The target is a DUF6265 domain-containing protein from Arenimonas.

Target sequence: MPTTETLIRPACLAMLLLVAPCRAADTDPARPDLSWLVGDWCSPAGQTRIEEHWLLRGGVLLGLGASTRGDKLTDFEYTRIEPRGTGWVFIAQPGGAPPTEFAQADSHGQRVDFRNLAHDFPQRVSYWRDDTGLHAEIAGPGRDGEQRIGFDYTACPAD
Starting binder sequence: MIRAERLYELAEELVESDPTLSEVREILGDEVEVDGDELFYERVGRDEEGREYVLYVQGKVDGDRFLLLSANVVEAFPDGSEKFIRKYYARR

Predicted structure:
């Protein structure tokens, strides 16, 4: 009673299975985990308080920026970071204006960089987190070459 | 007290001229606050109907370099509340 089991072909399939899971886990995360951005972030003590508030809902990071002096709101901005292809897009609406988009350029660890070379300023927006807090930087062409502005935040005080 | 129209003109000039800090002081005058690397300016104006408006300007300074972060005109009400009327940024 001849049973024709081809043992050679199953070994090839086993090798293919071993490759796929490890490679997906070890490659560049084209859509990195940005959950480290979530929180209520405040500038150092000063006359102007700058806040950024980030929350994650349904795979979208929703942001709100505000500047205050005393009890007066002097500036605000709506932001979001949403999936685009295998990466992210940062979308800014300062004062509720029509959106400006900055596509993800680079990411590693707890750092993400966004870019829009068609915008006047900024052309780059970056966020990173370390043991001192959350940091942001905007950058682009200025009057005398490249300009950069940094923002350093810590967790907002509890009420 | 200045006219509300002047508030918009100041904001537009700041955006369009991309000024140095020295030029910001010429445009905005002596009421400009500089504290470390932060610049702030507030100016009240009125329109012909007596409605009160405020210009808020915020920026960063580094020596004579200046970068405008925001220029906003709000309408101010007697109860202390404010309504944003126009925002001026380089960002788009």
């Amino acid at each position: 009673m001849p049973t024709t089991e081809t043992l050679i072909r199953p070994a090839c399939l086993a090798m293919l299975l071993l490759v796929a899971p490890c490679r997906a886990a070890d490659t560049d995360p084209a859509r990195p985990d940005l959950s480290w951005l979530v929180g209520d972030w405040c500038s150092p003590a000063g006359q102007t308080r700058i806040e950024e508030h980030w929350l994650l809902r349904g795979g979208v990071l929703l942001g709100l920026g505000a500047s205050t002096r005393g009890d007066k709101l002097t500036d605000f901005e709506y932001t979001r970071i949403e999936p685009r292809g295998t990466g992210w897009v940062f979308i800014a609406q300062p004062g509720g204006a029509p959106p400006t988009e900055f596509a993800q350029a680079d990411s590693h660890g707890q750092r993400v960089d966004f870019r829009n070379l068609a915008h006047d300023f900024p052309q780059r927006v970056s966020y990173w987190r370390d043991d001192t807090g959350l940091h942001a930087e905007i950058a682009g062409p200025g009057r005398d070459g490249e300009q950069r502005i940094g923002f350093d935040y810590t967790a907002c005080p509890a009420d | 007290m200045i006219r509300a129209e002047r508030l918009y003109e100041l904001a537009e000039e700041l955006v369009e001229s991309d000024p140095t800090l020295s030029e910001v002081r010429e445009i905005l005058g002596d009421e400009v606050e500089v504290d470390g690397d932060e610049l702030f300016y507030e100016r009240v104006g009125r329109d012909e109907e007596g409605r009160e408006y405020v210009l808020y300007v915020q920026g960063k300074v580094d020596g004579d370099r200046f970068l405008l972060l925001s220029a906003n005109v709000v309408e101010a009400f007697p109860d202390g509340s404010e309504k944003f009327i126009r925002k001026y940024y380089a960002r788009r």

Every structure and binding effect described here is computed from models, not measured, so read each one as a prediction.

The first candidate carries one mutation, Asn72 to Arg. Asn72 sits on the binder's strand 4, where its side chain hydrogen-bonds to the backbone of the target's Thr74 and to the target's Asp75. Seemingly, the variant's affinity for the target is far lower than that of the starting design, which remains the current lead. The model finds no reliable placement for Arg72, so no new contacts can be read. A likely reason is that the long, charged arginine cannot replace the compact, polar asparagine.

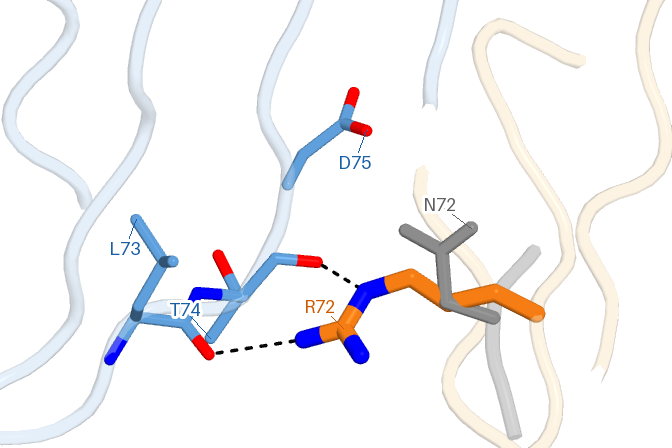
Close-up of Asn72 to Arg, with the old side chain gray, the new one orange and the target's Leu73, Thr74 and Asp75 blue. Dashes in these pictures mark polar contacts in a single prediction; a bond that most other predictions lack is treated as absent in the text.

The next candidate changes Phe40 to Leu. Phe40, on strand 2, packs against the target's Arg69 and Thr74. Modeling suggests that, upon this mutation, the binder loses much of its affinity for the target, and the current lead stands. Again the predicted complex is too uncertain to show what Leu40 touches. Leucine is smaller and lacks the aromatic ring, which may leave this contact underfilled.

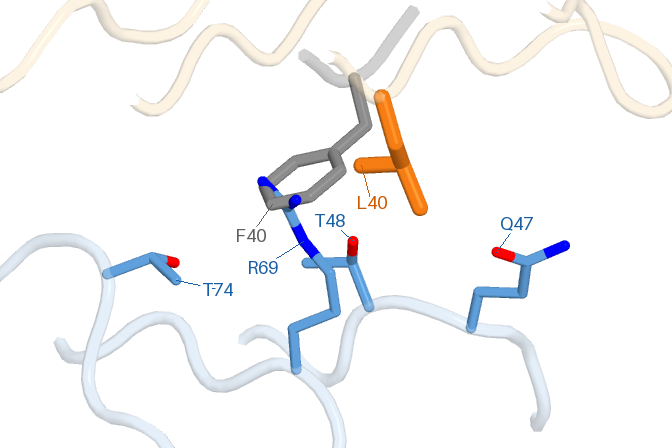
Close-up of Phe40 to Leu beside the target's Gln47, Thr48, Arg69 and Thr74.

Two mutations come together here: Pro19 to Lys and Phe84 to Leu. Pro19, in a loop, only grazes the target's Arg143. Phe84, on strand 5, packs across the target's Leu73, Thr74, Asp75 and Phe76. The predicted affinity conferred by the pair trails that of the current lead, which is kept. Lys19 still just grazes Arg143, a residue of like charge, while Leu84 reaches only the target's Gly95. The lost aromatic packing probably hurts, though the pair cannot be separated.

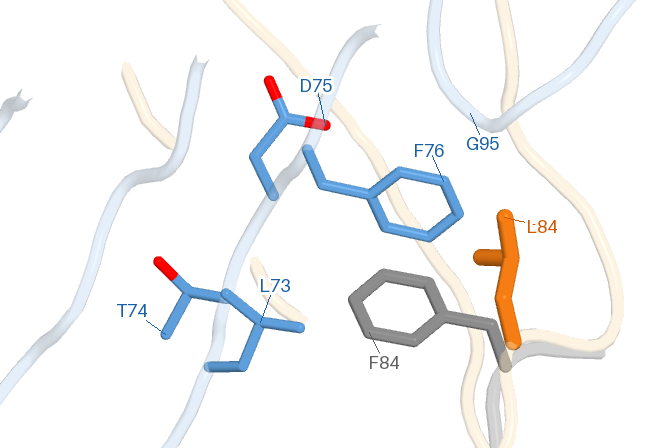
Close-up of Phe84 to Leu beside the target's Leu73, Thr74, Asp75, Phe76 and Gly95.

Phe84 changes again, this time alone and to Met. The starting contacts are the same four target residues, Leu73 through Phe76. Seemingly, the variant's affinity is far lower than that of the current lead, which does not change. No trustworthy pose emerges, so the new contacts are unknown. Methionine is oily but not aromatic, and that may be what this site misses.

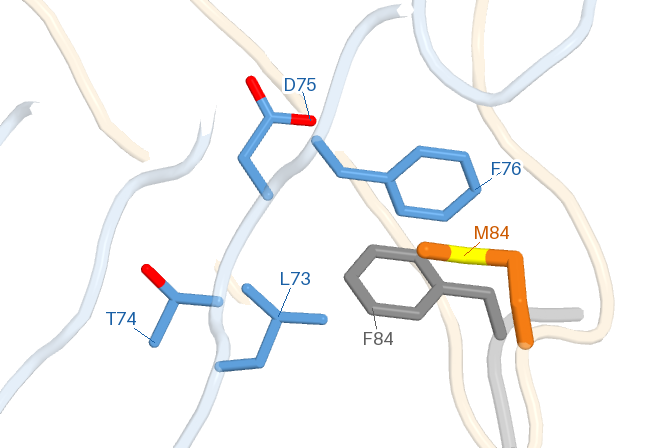
Close-up of Phe84 to Met beside the target's Leu73, Thr74, Asp75 and Phe76.

This candidate combines Asp18 to Glu, Gly80 to Asn and Glu82 to Leu. Asp18, in a loop, hydrogen-bonds through its backbone to the target's Arg143. Gly80, on strand 5, does the same to the target's Lys72, and nearby Glu82 lightly touches Lys72 and Leu73. Modeling suggests that, upon these mutations, the binder loses affinity, so the current lead stays. Glu18 keeps its backbone bond, but Asn80 has no lasting contact and Leu82 only brushes Leu73. Losing the bond to Lys72 may contribute; the three changes are not tested separately.

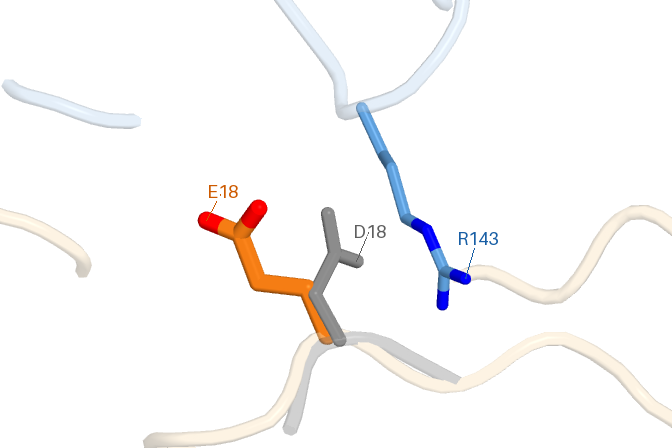
Close-up of Asp18 to Glu beside the target's Arg143.

Next come Phe40 to Leu, Lys60 to Arg and Arg65 to Phe. Phe40 packs on the target's Arg69 and Thr74; Lys60, on strand 3, packs on Ile149; Arg65, on strand 4, scarcely meets Gln147. The predicted affinity conferred by the trio trails that of the current lead, which is retained. Leu40 now packs on Gln47 and Arg69, Arg60 adds a hydrogen bond to the backbone of Gly150, and Phe65 packs on Gln147 and Ile149. Elsewhere, the binder's Leu69 loses Ile149 and its Phe84 loses Asp75. New contacts evidently need not mean better predicted binding, perhaps because established packing is disturbed.

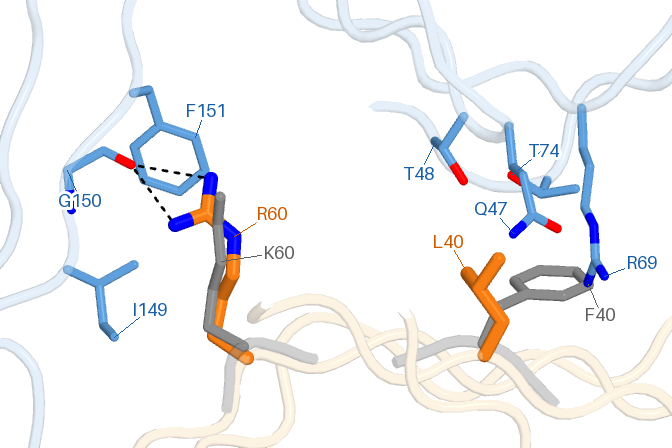
Close-up of Phe40 to Leu and Lys60 to Arg beside the target's Gln47, Thr48, Arg69, Thr74, Ile149, Gly150 and Phe151.

A single mutation follows, Leu67 to Phe. Leu67, on strand 4, packs on the target's Phe121 and Ile149. Seemingly, the variant's affinity is higher than that of the previous best, and it becomes the current lead. Phe67 packs on Gln147 and Ile149, and the binder's Gln58 gains a hydrogen bond to the target's Ser67. The larger aromatic side chain probably suits this largely oily patch better.

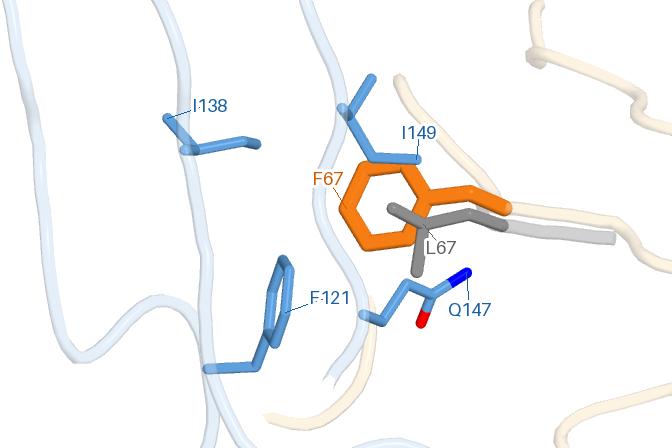
Close-up of Leu67 to Phe beside the target's Phe121, Ile138, Gln147 and Ile149.

On this lead, three mutations are made: Glu33 to Tyr, Asn72 to Trp and Phe84 to Met. Glu33, on strand 1, forms a salt bridge with the target's Arg69; Asn72 hydrogen-bonds to Thr74 and Asp75; Phe84 packs on Leu73 through Phe76. Modeling suggests that, upon these changes, the binder roughly retains its affinity, and the current lead stays. The binder now docks differently. Tyr33 makes no stable contact, Trp72 packs on Phe121, Ile138 and Ile149, and Met84 packs on Ile50, Ile149 and Phe151 and gains a backbone-to-backbone hydrogen bond with Gly150. The new oily contacts may offset the lost ones, but this says little about the original pose.

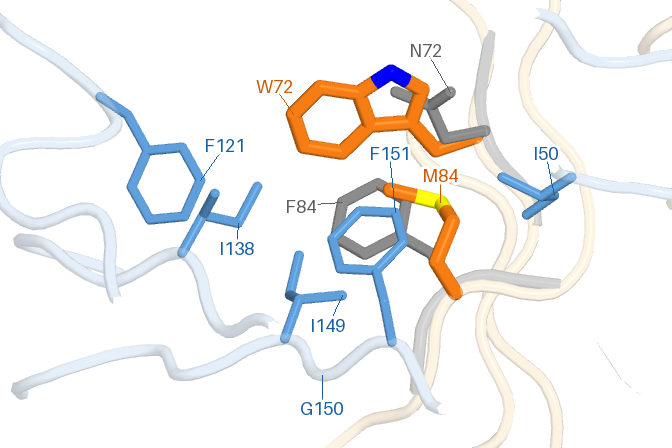
Close-up of Phe84 to Met and Asn72 to Trp, with the old binder laid onto the new pose, beside the target's Ile50, Phe121, Ile138, Ile149, Gly150 and Phe151.

The next pair is Glu82 to Ser and Ala90 to Lys. Glu82 lightly touches the target's Lys72 and Leu73, and Ala90, in a loop near the binder's end, grazes Phe121. The predicted affinity conferred by the pair exceeds that of the previous best, so both mutations enter the current lead. Yet Ser82 has no lasting contact and Lys90 merely grazes Gln147. The contacts do not explain the gain, nor show which change matters.

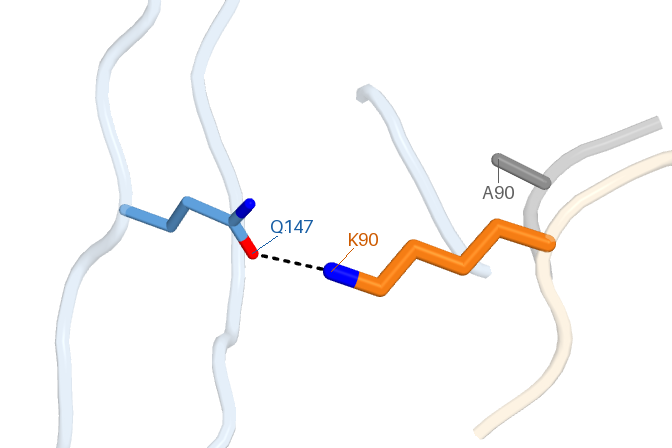
Close-up of Ala90 to Lys beside the target's Gln147.

Now Phe67 is returned to Leu, alone. Phe67 packs on the target's Gln147 and Ile149. Seemingly, the variant's affinity is lower than that of the current lead, which keeps its phenylalanine. Leu67 resumes its packing on Phe121 and Ile149. Tested in both directions, the position appears to prefer the larger aromatic side chain.

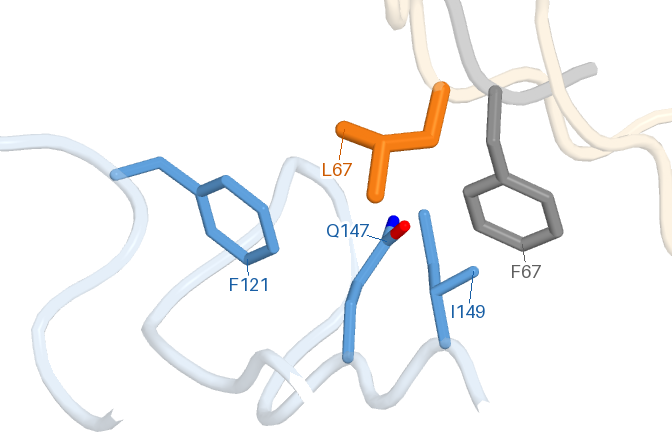
Close-up of Phe67 to Leu beside the target's Phe121, Gln147 and Ile149.

Glu38 to Ala is next. Glu38, on strand 2, makes only slight contact with the target's Thr48. Modeling suggests that, upon this mutation, the binder about retains its affinity, and the current lead is unchanged. Ala38 touches nothing steadily, while the binder's Lys60 gains a hydrogen bond to the backbone of Gly150. So slight a contact probably had little to lose.

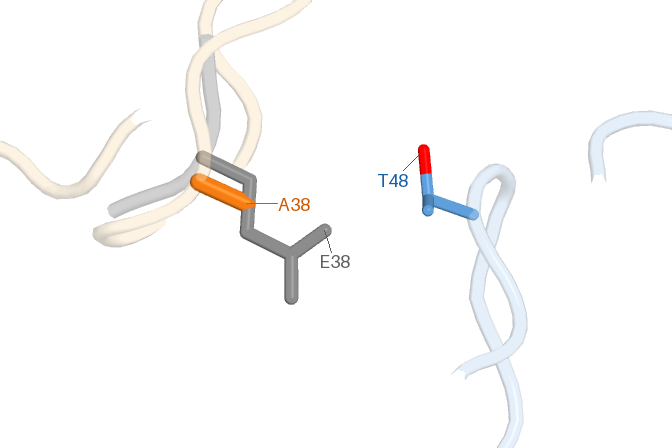
Close-up of Glu38 to Ala beside the target's Thr48.

Three mutations are then combined: Glu12 to Lys, Glu38 to Val and Ser82 to Glu. Glu12, on helix 1, and Ser82 have no lasting target contact, while Glu38 lightly meets Thr48. The predicted affinity conferred by the trio about equals that of the current lead, which stays. Lys12 remains clear of the target, Val38 packs on Thr48, and Glu82 again grazes Lys72 and Leu73. The binder's Asp35 gains a hydrogen bond to the backbone of Gln47, and Lys60 gains one to that of Gly150 plus packing on Phe151. Why these additions bring no predicted gain is unclear.

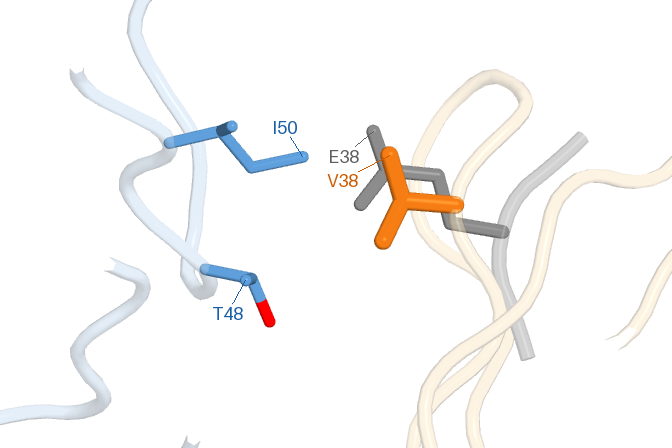
Close-up of Glu38 to Val beside the target's Thr48 and Ile50.

This candidate joins Glu23 to Leu with Phe84 to Met. Glu23, on helix 2, forms a salt bridge with the target's Arg143, and Phe84 packs on Leu73 through Phe76. Seemingly, the variant's affinity is far lower than that of the current lead, which is kept. The binder shifts to another pose, where Leu23 has no lasting contact and Met84 packs on Ile50, Ile149 and Phe151, with a backbone-to-backbone hydrogen bond to Gly150. Losing the charge pairing may hurt, but the two changes remain entangled.

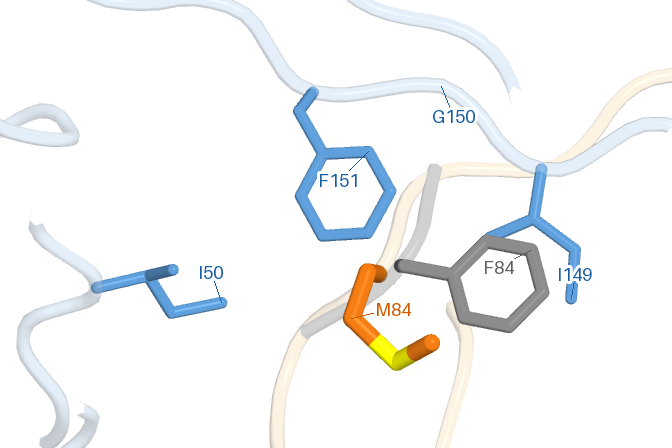
Close-up of Phe84 to Met, with the old binder laid onto the new pose, beside the target's Ile50, Ile149, Gly150 and Phe151.

Leu69 to Lys is tried alone. Leu69, on strand 4, packs on the target's Phe151. Modeling suggests that, upon this mutation, the binder loses much of its affinity, and the current lead stays. No dependable pose is found for Lys69. A positive charge is probably a poor replacement for an oily side chain against Phe151.

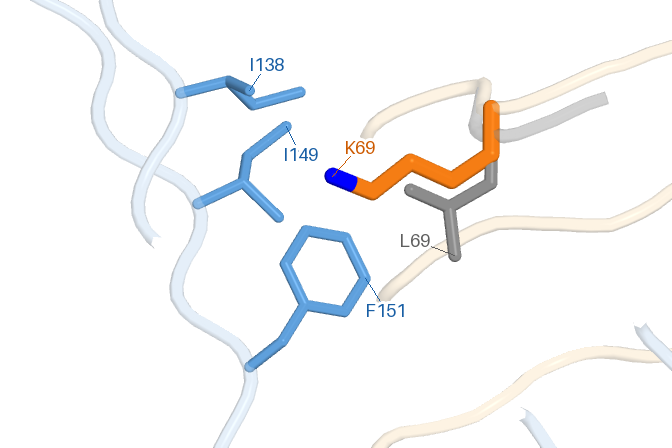
Close-up of Leu69 to Lys, with the variant laid onto the earlier design's pose, beside the target's Ile138, Ile149 and Phe151.

In the loop after strand 5, Tyr89 becomes Ile. Tyr89 packs on the target's Pro94 and hydrogen-bonds to its backbone. The predicted affinity conferred by this mutation about equals that of the current lead, which is not replaced. Ile89 just grazes Ala97, and the binder's Gln58 loses its bond to Ser67. The tyrosine's contacts therefore seem to contribute little.

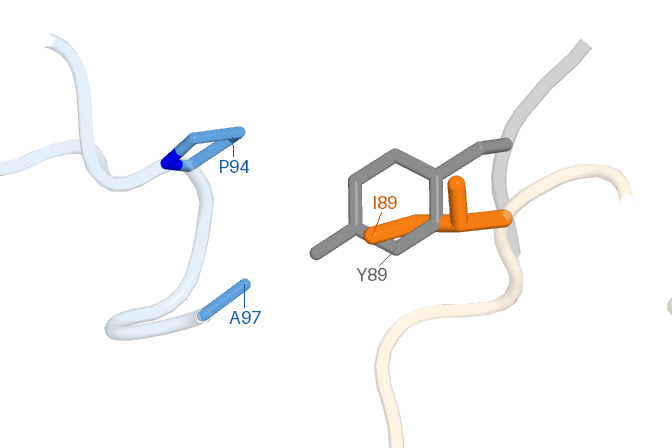
Close-up of Tyr89 to Ile beside the target's Pro94 and Ala97.

Ser70 to Arg follows. Ser70, on strand 4, packs on the target's Asp75. Seemingly, the variant's affinity is far lower than that of the current lead, which remains. Arg70 does form a salt bridge with Asp75, and the binder's Lys87 newly packs on Gly95, but Gln58 loses its bond to Ser67 and Phe84 its packing on Leu73. The bulky side chain may cost more in its surroundings than its charge pairing returns.

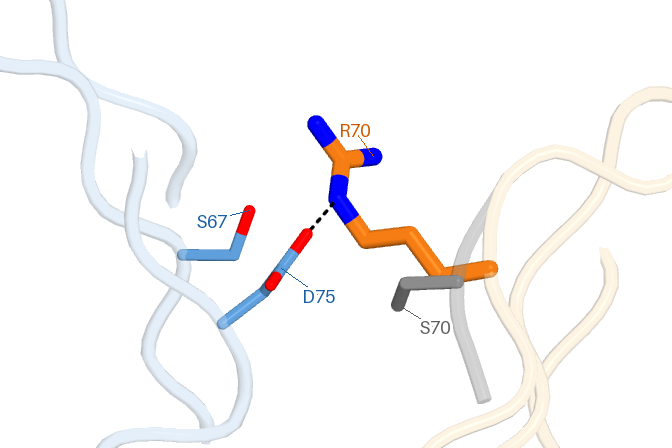
Close-up of Ser70 to Arg beside the target's Ser67 and Asp75.

Another trio combines Glu38 to Val, Val54 to Thr and Ser82 to Glu. Glu38 lightly touches Thr48; Val54, on strand 3, and Ser82 make no lasting target contact. Modeling suggests that, upon these mutations, the binder gains affinity, and all three enter the current lead. Val38 packs on Thr48, Glu82 packs on Lys72, and Thr54 still touches nothing. Asp35 bonds to the backbone of Gln47, and Lys60 to that of Gly150 while packing on Phe151; Lys87 loses its salt bridge with Asp75 and its packing on Pro94. Val38 and Glu82 came without a gain earlier, alongside Lys12, so the contacts leave the cause open.

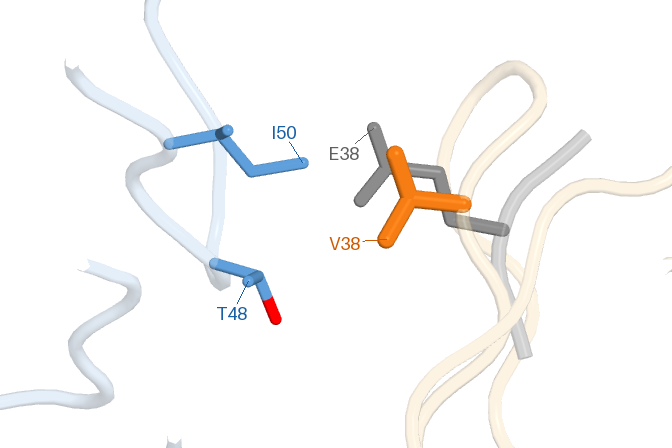
Close-up of Glu38 to Val beside the target's Thr48 and Ile50.

On this lead, Phe40 to Tyr, Gln58 to Asn and Asn72 to Trp are combined. Phe40 packs on Arg69 and Thr74, Gln58 hydrogen-bonds to Thr74, and Asn72 bonds to the backbone of Thr74 and to Asp75. The predicted affinity conferred by the trio trails that of the current lead by a wide margin, so the lead stands. Tyr40 keeps only Arg69, Asn58 bonds to Thr74 and its backbone, and Trp72 packs on Leu73 through Phe76. Glu82 trades packing on Lys72 for a salt bridge, and Phe84 loses Leu73 and Thr74. Trp72 may crowd Phe84, though no single change can be blamed.

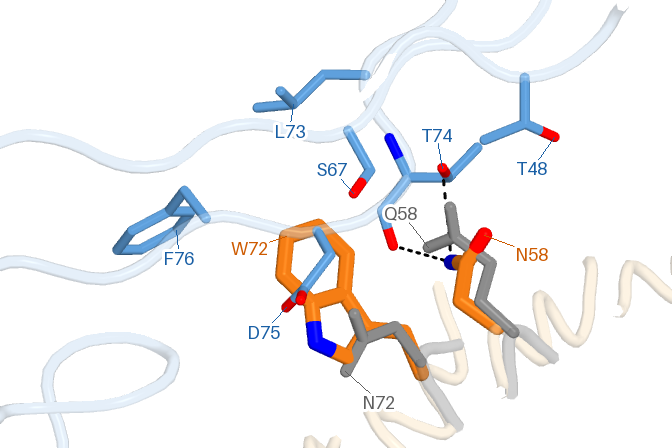
Close-up of Asn72 to Trp and Gln58 to Asn beside the target's Thr48, Ser67, Leu73, Thr74, Asp75 and Phe76.

The best design overall is this same lead, with predicted affinity far above the starting binder's. It differs from the start by Glu38 to Val, Val54 to Thr, Leu67 to Phe and Ala90 to Lys; position 82 is glutamate again.

Final binder sequence: MIRAERLYELAEELVESDPTLSEVREILGDEVEVDGDVLFYERVGRDEEGREYTLYVQGKVDGDRFFLLSANVVEAFPDGSEKFIRKYYKRR

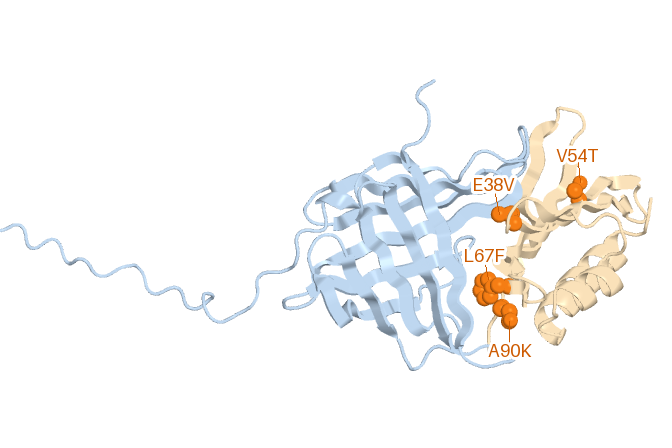
The whole final complex, with the target pale blue, the binder pale orange and the side chains that differ from the start shown as orange spheres.

For this target, the predictions favor an oily, aromatic core on the binder. Position 67 has the clearest lesson: phenylalanine over leucine, near Phe121, Ile138 and Ile149. Position 40 favors phenylalanine over leucine, with tyrosine tested only in company. Position 84 also favors phenylalanine in the original pose; methionine alone fares far worse, and holds level only in a shifted pose with other changes. Position 69 favors leucine, not a charge, against Phe151.

Beside that core, the predictions favor compact, polar side chains facing Thr74 and Asp75: asparagine at 72 and serine at 70. Arginine fares far worse at either, even where it pairs with Asp75. Glu23 and Glu33 face Arg143 and Arg69 with suitable opposite charge, but neither is tested alone. Gly80's backbone bond to Lys72 also looks worth keeping, with the same doubt.

Positions 38 and 89 appear tolerant, and the benefits of Lys90, Thr54 and Val38 are unproven individually. Above all, the predictions warn against counting contacts: several candidates gain some and still fare worse.